Editing a nanobody against a Streptomyces PASTA domain-containing protein

The target, from a Streptomyces PASTA domain-containing protein, had this sequence: MSDAEKNEPLPRMSKDKAESWAAHWAGSMARTAEAKLVAGDEKATFTDCLGKGGESADDGRFTLRYSVKAVLPKDRQADGIRAIKDELQKQGFEIQGYRSDPAVKPVNLVDARHPKDRQAVTAEDLDDTSILLVVRTPCLLPPDAEQQEF

The starting binder, a nanobody of 126 residues, had this one: EVQLQASGGGLVQAGGSLRLSCAASGRTFDINVMAWFRQAPGKEREFVTAIDWDGDSTSYTDSVKGRFTISRDNAKNTVYLEMNSLKPEDTAVYYCATVFGFPFDAERLPGRKYYWGQGTQVTVSS

Structure prediction before any mutation:
């Protein structure tokens, strides 16, 4: 996160809303891959948005990393992750990495970032029966916080 | 691309009720807000009500507060508009609309636009 980006007005969203959006997005990726989310497997981690030199602001800003497993048999994982990649490209994401290579683990992976929204997503093989879906939000400010400068 | 199918319109007497529905298909990947607008003959299209992607936040134009209720069923990507105590001035074509993408306030991400479905006619007779 550049210094200029840290001091721009941040988008506002509560932690509950951010998690709700990430869950919505993960569900969309699962549907695109024709995978079924594993209920109860959701993990949400909130961390500070740090400055270029590791500085923290005292205004409650955060990023969310949200992950969940989805059931998808091994023989369909390549097609499912390719379908996610194709849809992400249609939605304006930059594909940061894509692999479908039996010689490397994970065999199937897509990693993408939206240049304007700064949301990032990952989908990759987890095991012979499942894939892992990850959603990362940009830096967000709670709705009632006063934004501080670095 | 998104397909928004609105239905449930019709003719009803003043004081009556109608329930509209709008089903989204195709691009549902990043639906943010789903909304209802209406357009009476000779008037500009106006905002009626909206609901966010998880159903938690709703908003209503003043003239329908207390009479209209929006809800959604995320499993079906469908929103509903329950219209009660209908008045002749509610007569309009009702349009379902959506906004895509990460939910920022409009001031931070200008250029977001509504995508529109076909309208359904609501006629309230006196």
């Amino acid at each position: 996160m550049s210094d200029a980006e840290k001091n721009e007005p941040l988008p506002r969203m509560s932690k509950d809303k951010a998690e709700s959006w990430a869950a919505h997005w993960a569900g969309s990726m699962a549907r695109t891959a024709e995978a079924k989310l594993v209920a109860g497997d959701e993990k949400a981690t909130f961390t500070d948005c740090l400055g270029k030199g590791g500085e923290s602001a005292d205004d409650g800003r955060f990023t969310l990393r949200y992950s969940v497993k989805a059931v998808l048999p091994k023989d369909r994982q390549a097609d499912g992750i390719r379908a996610i990649k194709d849809e992400l490209q249609k939605q304006g994401f930059e594909i940061q990495g894509y692999r479908s290579d039996p010689a490397v683990k994970p065999v199937n992976l897509v990693d993408a970032r939206h240049p304007k929204d700064r949301q990032a997503v990952t989908a990759e093989d987890l095991d012979d029966t499942s894939i892992l879906l990850v959603v990362r939000t940009p830096c967000l400010l709670p709705p009632d916080a006063e934004q501080q400068e670095f | 691309e998104v397909q928004l199918q609105a239905s449930g319109g019709g003719l009803v007497q003043a004081g009556g009720s109608l329930r509209l529905s709008c089903a989204a298909s195709g691009r549902t990947f990043d639906i943010n807000v789903m909304a209802w607008f209406r357009q009476a003959p000779g008037k500009e299209r106006e905002f009626v009500t909206a609901i966010d992607w998880d159903g938690d936040s709703t908003s209503y134009t003043d003239s329908v507060k207390g009479r209209f209720t929006i809800s959604r069923d995320n499993a079906k990507n469908t929103v509903y508009l329950e219209m009660n105590s209908l008045k002749p001035e509610d007569t309009a074509v009702y349009y379902c609309a959506t906004v895509f993408g990460f939910p920022f306030d409009a001031e931070r991400l200008p250029g977001r636009k509504y995508y529109w479905g076909q309208g359904t006619q609501v006629t309230v007779s006196s």

The site took in helical stretches of the target around Trp21 and Gln91, together with loops around Met13 and Asp117. Residues are numbered sequentially along each chain, not by an antibody scheme, and CDR1, CDR2 and CDR3 are the nanobody's binding loops. Every structure and every effect on binding reported here came from computation, not experiment. Each trial edited the best design so far, called the parent. The starting design could not be placed reliably on the target.

The first trial put histidine in place of Phe102 and glycine in place of Pro103, both in CDR3. The predicted verdict for binding was impairment. The edits made one ring more polar and freed the backbone beside it, but neither design had a trustworthy pose from which to read a cause.

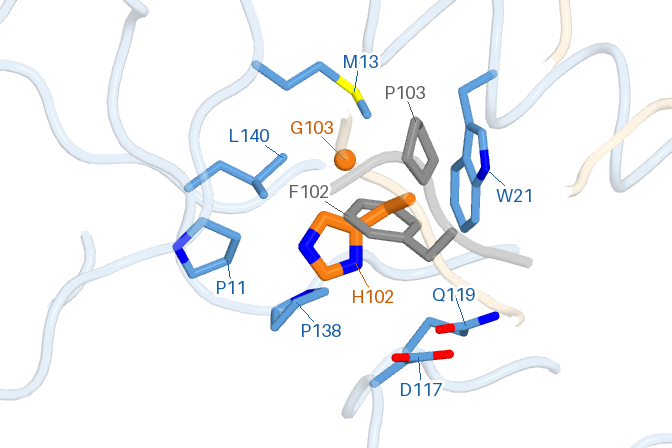
Histidine in place of Phe102 and glycine in place of Pro103 near target Met13, Trp21 and Asp117, with old side chains gray, new ones orange and target residues blue. Throughout, dashed lines are the polar contacts of just the one model drawn; only those that persist from model to model count as bonds in the text.

The second trial put leucine in place of Phe29 in CDR1, with valine in place of Gly101 and tryptophan in place of Leu109 in CDR3. Relative to the parent, this made a poorer predicted binder. Reshuffling hydrophobic bulk left the pose uncertain, and no single edit could be blamed.

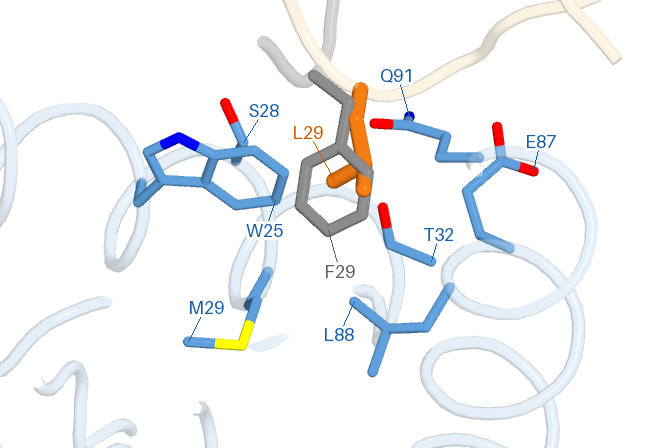
Leucine in place of Phe29, with target Trp25, Met29 and Gln91.

The third trial combined glutamate in place of Asp52 and valine in place of Asp54, in CDR2, with arginine in place of Pro103. With these in place, the model appeared to underperform the parent. The loops had become less negative, but there were no dependable contacts to explain the loss.

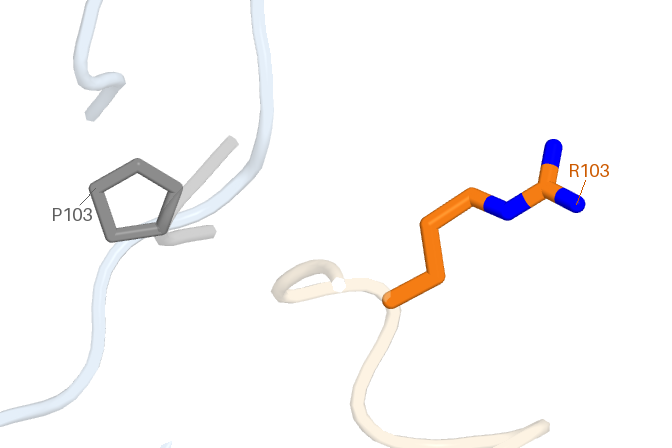
Arginine in place of Pro103, with the old binder laid onto the new pose and no target residue close enough to draw.

The fourth trial introduced arginine in place of Phe29 and glycines in place of Asp54 and Pro103. After these edits, the binder showed a loss in predicted affinity. Glycines make a loop costlier to order, which may have contributed, although the pose was again unresolved.

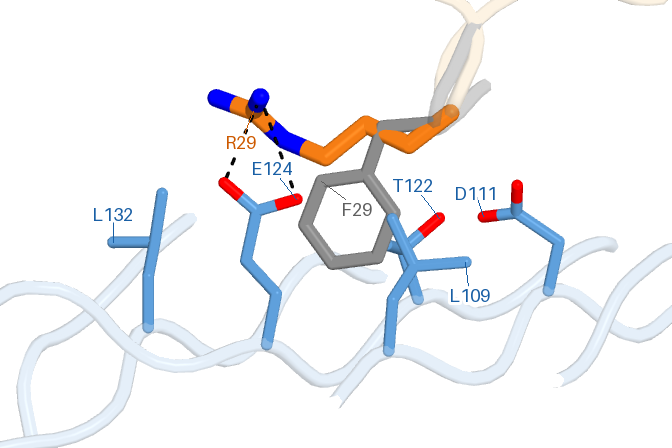
Arginine in place of Phe29, with the old binder laid onto the new pose, near target Leu109, Asp111 and Glu124.

The fifth trial used lysine in place of Asp52 and tryptophan in place of Arg108 in CDR3. Computed binding strength was lower than for the parent. Reversing one charge and removing another gave no reliable pose, so the starting design remained the parent.

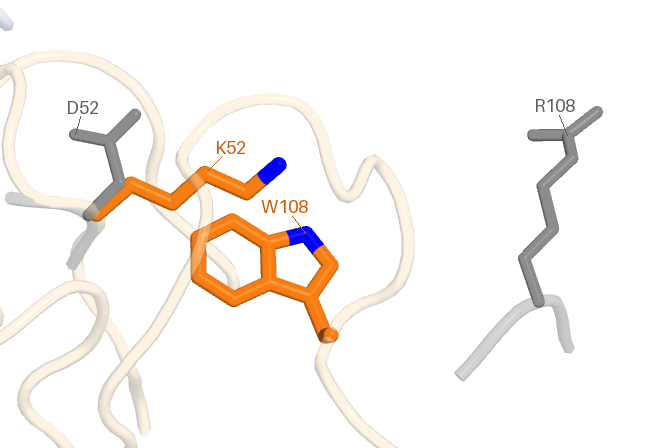
Lysine in place of Asp52 and tryptophan in place of Arg108, with the old binder laid onto the new pose and no target residue within drawing range.

The sixth trial introduced glutamine in place of Gly101 alone. The predicted verdict was improvement, and the edit was carried forward. The binder now had a credible pose, although Gln101 only grazed target Asp117. So light a contact hardly explained the gain. Replacing glycine may instead have restricted CDR3 to a shape that suited the site.

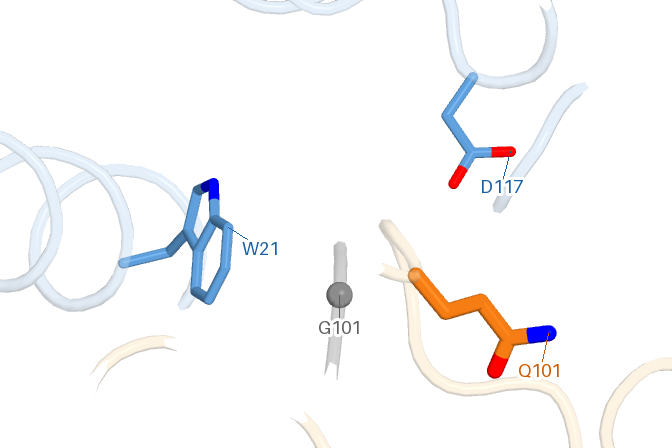
Glutamine in place of Gly101, with target Trp21 and Asp117.

The seventh trial put glutamate in place of Asp54. Relative to the parent, this made a far poorer predicted binder. Asp54 had formed a salt bridge with target Lys17, whereas the variant had no reliable pose at all. Glutamate keeps the charge but carries it one methylene farther out, so the reach of the side chain probably mattered in this parent.

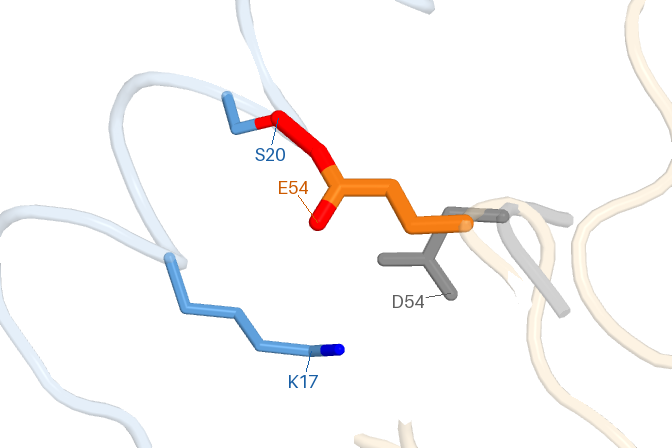
Glutamate in place of Asp54, with target Lys17 and Ser20.

The eighth trial paired serine in place of Thr28 in CDR1 with glutamine in place of Phe100 in CDR3. With both in place, the binder was predicted to outbind the parent, which it replaced. Thr28 had rested against target Glu87, while serine only brushed Glu87 and Gln91. Phe100 had lain against target Trp21, Trp25, Phe93, His114, Asp117 and Gln119, and glutamine kept only Trp25. Meanwhile, binder Phe102 gained packing against target Gln119. Less bulk at position 100 may have let that nearby ring settle, but the two edits were not tested separately.

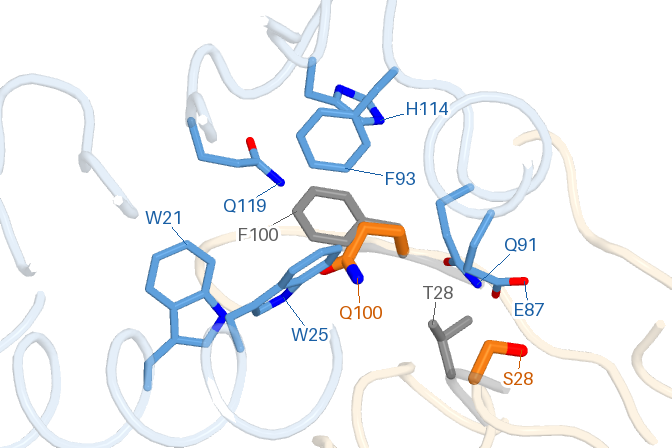
Glutamine in place of Phe100 and serine in place of Thr28, with target Trp21, Trp25, Glu87 and Gln91.

The ninth trial put isoleucine in place of Arg27 in CDR1. After this edit, the binder showed a large gain in predicted affinity and became the new parent. The arginine had lain against target Arg31 and Thr32, an awkward place for another positive charge. Isoleucine packed instead against target Lys90 and Gln91, whose side chains offer nonpolar stems beneath their polar tips. The backbone of binder Gly26 gained a hydrogen bond to Lys90, and binder Ser28 bonded to target Glu87 through both backbone and side chain. Although binder Ile31 lost its packing on target His24, the edit seemed to have seated CDR1 along the helix bearing Glu87.

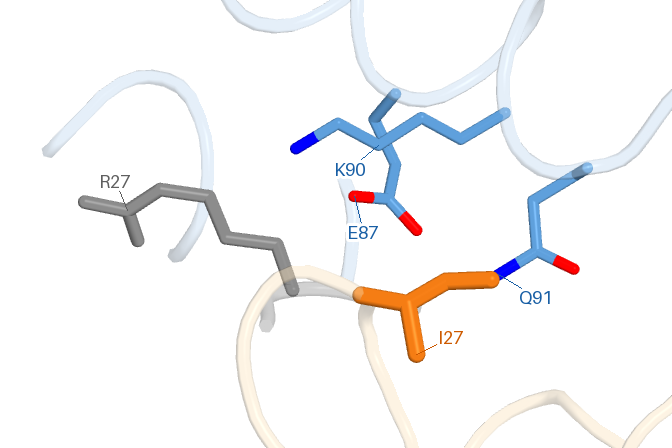
Isoleucine in place of Arg27, with the old binder laid onto the new pose, beside target Glu87, Lys90 and Gln91.

The tenth trial used proline in place of Ala106 in CDR3. Computed binding strength was about level with the parent, and the edit was not kept. Neither residue touched the target consistently, and the loop apparently accepted a stiffer backbone here without profiting from it.

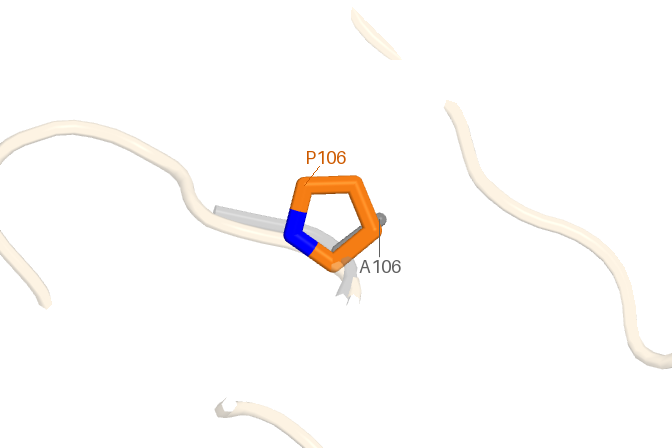
Proline in place of Ala106, with no target residue close enough to draw.

The eleventh trial introduced glycine in place of Gln100, tyrosine in place of Pro103 and glutamine in place of Arg112, all in CDR3. The predicted verdict was severe impairment. Gln100 had packed on target Trp25 and Gln91 and hydrogen bonded to the latter, whereas glycine merely skimmed Asp117. Tyrosine scarcely reached target Pro11, on which Pro103 had rested, and the salt bridge from Arg112 to target Asp117 vanished. The pose shifted, pulling binder Gly26 and Ile27 from their partners. New contacts, from binder Asp52 to target Lys17 and from binder Gln101 to target Trp25, evidently did not compensate. The blame could not be divided among the edits.

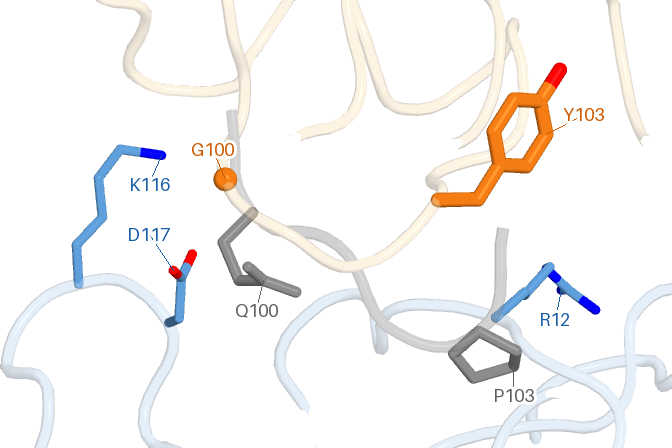
Glycine in place of Gln100 and tyrosine in place of Pro103, with the old binder laid onto the new pose, near target Arg12, Lys116 and Asp117.

The twelfth trial put leucine in place of Ile31 and valine in place of Asn32 in CDR1, with leucine in place of Phe102. Relative to the parent, this made a much poorer predicted binder, with no dependable pose. Ile31 had packed on target Trp25 and Gln91, and Asn32 had hydrogen bonded to Gln91. Phe102 had nestled among target Met13, Trp21, Gln119, Thr137, Pro138 and Leu140, with its backbone bonded to Asp117. This trial alone could not show which loss mattered.

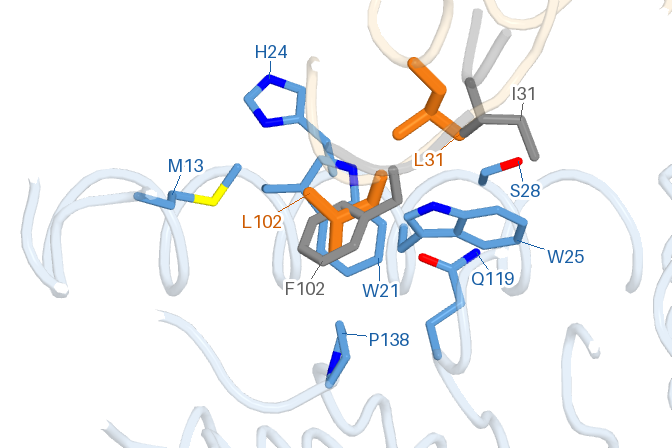
Leucine in place of both Phe102 and Ile31, with target Met13, Trp21, Trp25 and Pro138.

The thirteenth trial put lysine in place of the binder's Ser28. With it in place, the model appeared to underperform the parent. Lysine preserved the backbone hydrogen bonds to target Glu87 and Gln91 and added packing on Thr32. However, it gave up the serine's side-chain bond to Glu87 and brought a positive charge close to target Arg31. The lost bond and the repulsion probably outweighed the extra packing.

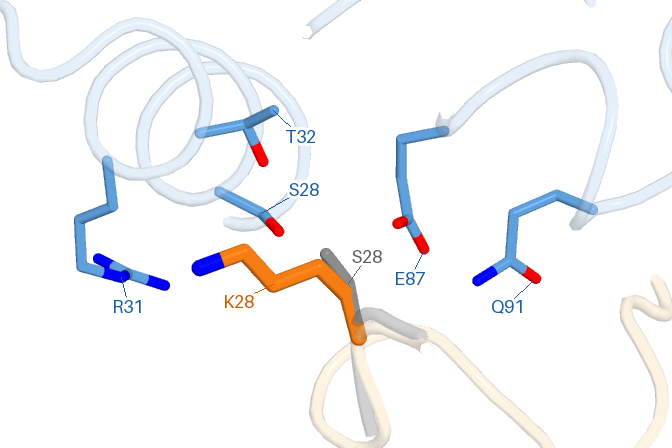
Lysine in place of binder Ser28, with target Arg31, Thr32 and Glu87.

The fourteenth trial introduced leucine in place of Phe102 by itself. After this edit, the binder showed a large loss in predicted affinity. Leucine made only glancing contact with target Trp21 and Asp117, giving up the ring's broad packing and the backbone hydrogen bond. The largely nonpolar pocket seemed to need the size and flat face of phenylalanine. This edit could by itself have accounted for much of the loss in the twelfth trial.

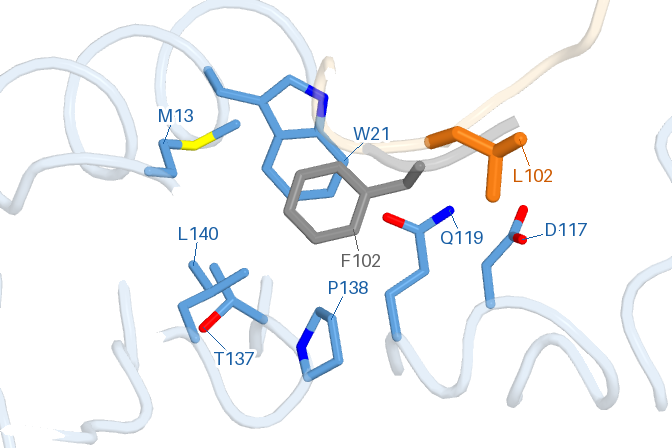
Leucine in place of Phe102, with target Met13, Trp21, Gln119, Pro138 and Leu140.

The fifteenth trial combined valine in place of Asn32 with lysine in place of Pro110 and phenylalanine in place of Tyr114, the latter two in CDR3. Computed binding strength was higher than for the parent, and all three were carried forward. Valine gave up the hydrogen bond to target Gln91 and only brushed that residue, so the bond was dispensable in this combination. Binder positions 110 and 114 made no lasting target contact before or after. Binder Pro103 gained packing on target Met13, suggesting a small adjustment of CDR3 that could not be credited to any one edit.

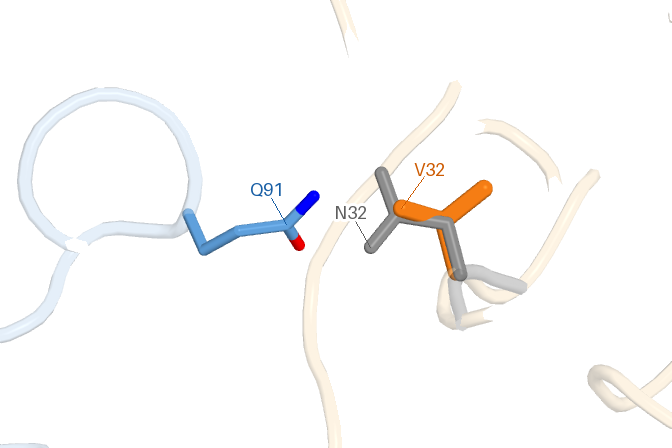
Valine in place of Asn32, with target Gln91.

The sixteenth trial introduced glycine in place of Arg108. The predicted verdict was severe impairment, and the pose became unreliable. Arg108 had made no persistent contact with the target, so contacts did not explain the result. The arginine may have supported the conformation of CDR3, which would also fit the loss when tryptophan replaced it in the fifth trial, alongside another edit.

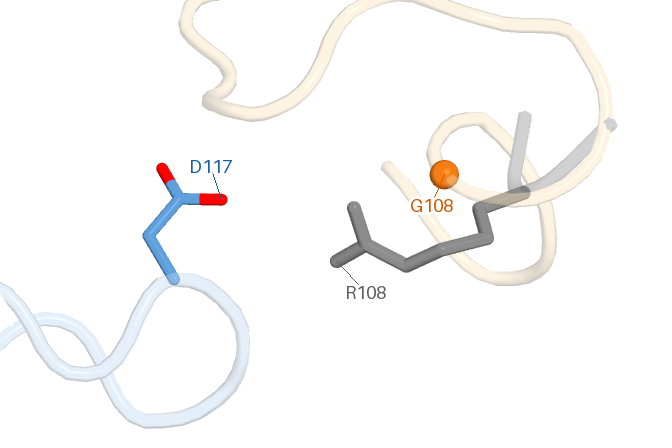
Glycine in place of Arg108, with target Asp117.

The best design overall came from the fifteenth trial and carried Ile27, Ser28, Val32, Gln100, Gln101, Lys110 and Phe114. It was predicted to bind far better than the starting design, with a confidently modelled interface.

Its sequence was: EVQLQASGGGLVQAGGSLRLSCAASGISFDIVVMAWFRQAPGKEREFVTAIDWDGDSTSYTDSVKGRFTISRDNAKNTVYLEMNSLKPEDTAVYYCATVQQFPFDAERLKGRKFYWGQGTQVTVSS

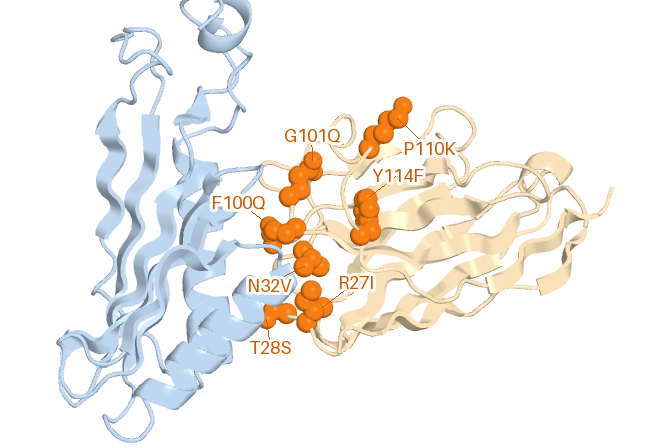
The whole final complex, with the target pale blue, the binder pale orange and side chains that differ from the start as orange spheres.

The predictions favored a binder anchored in two places. In CDR3, they favored Phe102 in the pocket around target Met13, Trp21 and Pro138, with Pro103 against target Pro11 and Met13. Nearby, Gln100 bonded to target Gln91, Arg112 paired with target Asp117 despite lying close to Lys116, and Tyr115 bonded to the backbone of target Lys90. In CDR1, they favored hydrophobic Ile27 against target Lys90 and Gln91, and a small hydroxyl side chain at position 28 for target Glu87. Between these anchors, binder Ile31 and Trp53 covered target Trp25, Trp21 and His24, while binder Asp30 paired with target Arg31, though none of these three binder residues was tested alone. The predictions disfavored positive charge near target Arg31, leucine at position 102, glutamate at position 54, and glycine at positions 101 and 108, where a side chain seemed to matter even with little or no target contact.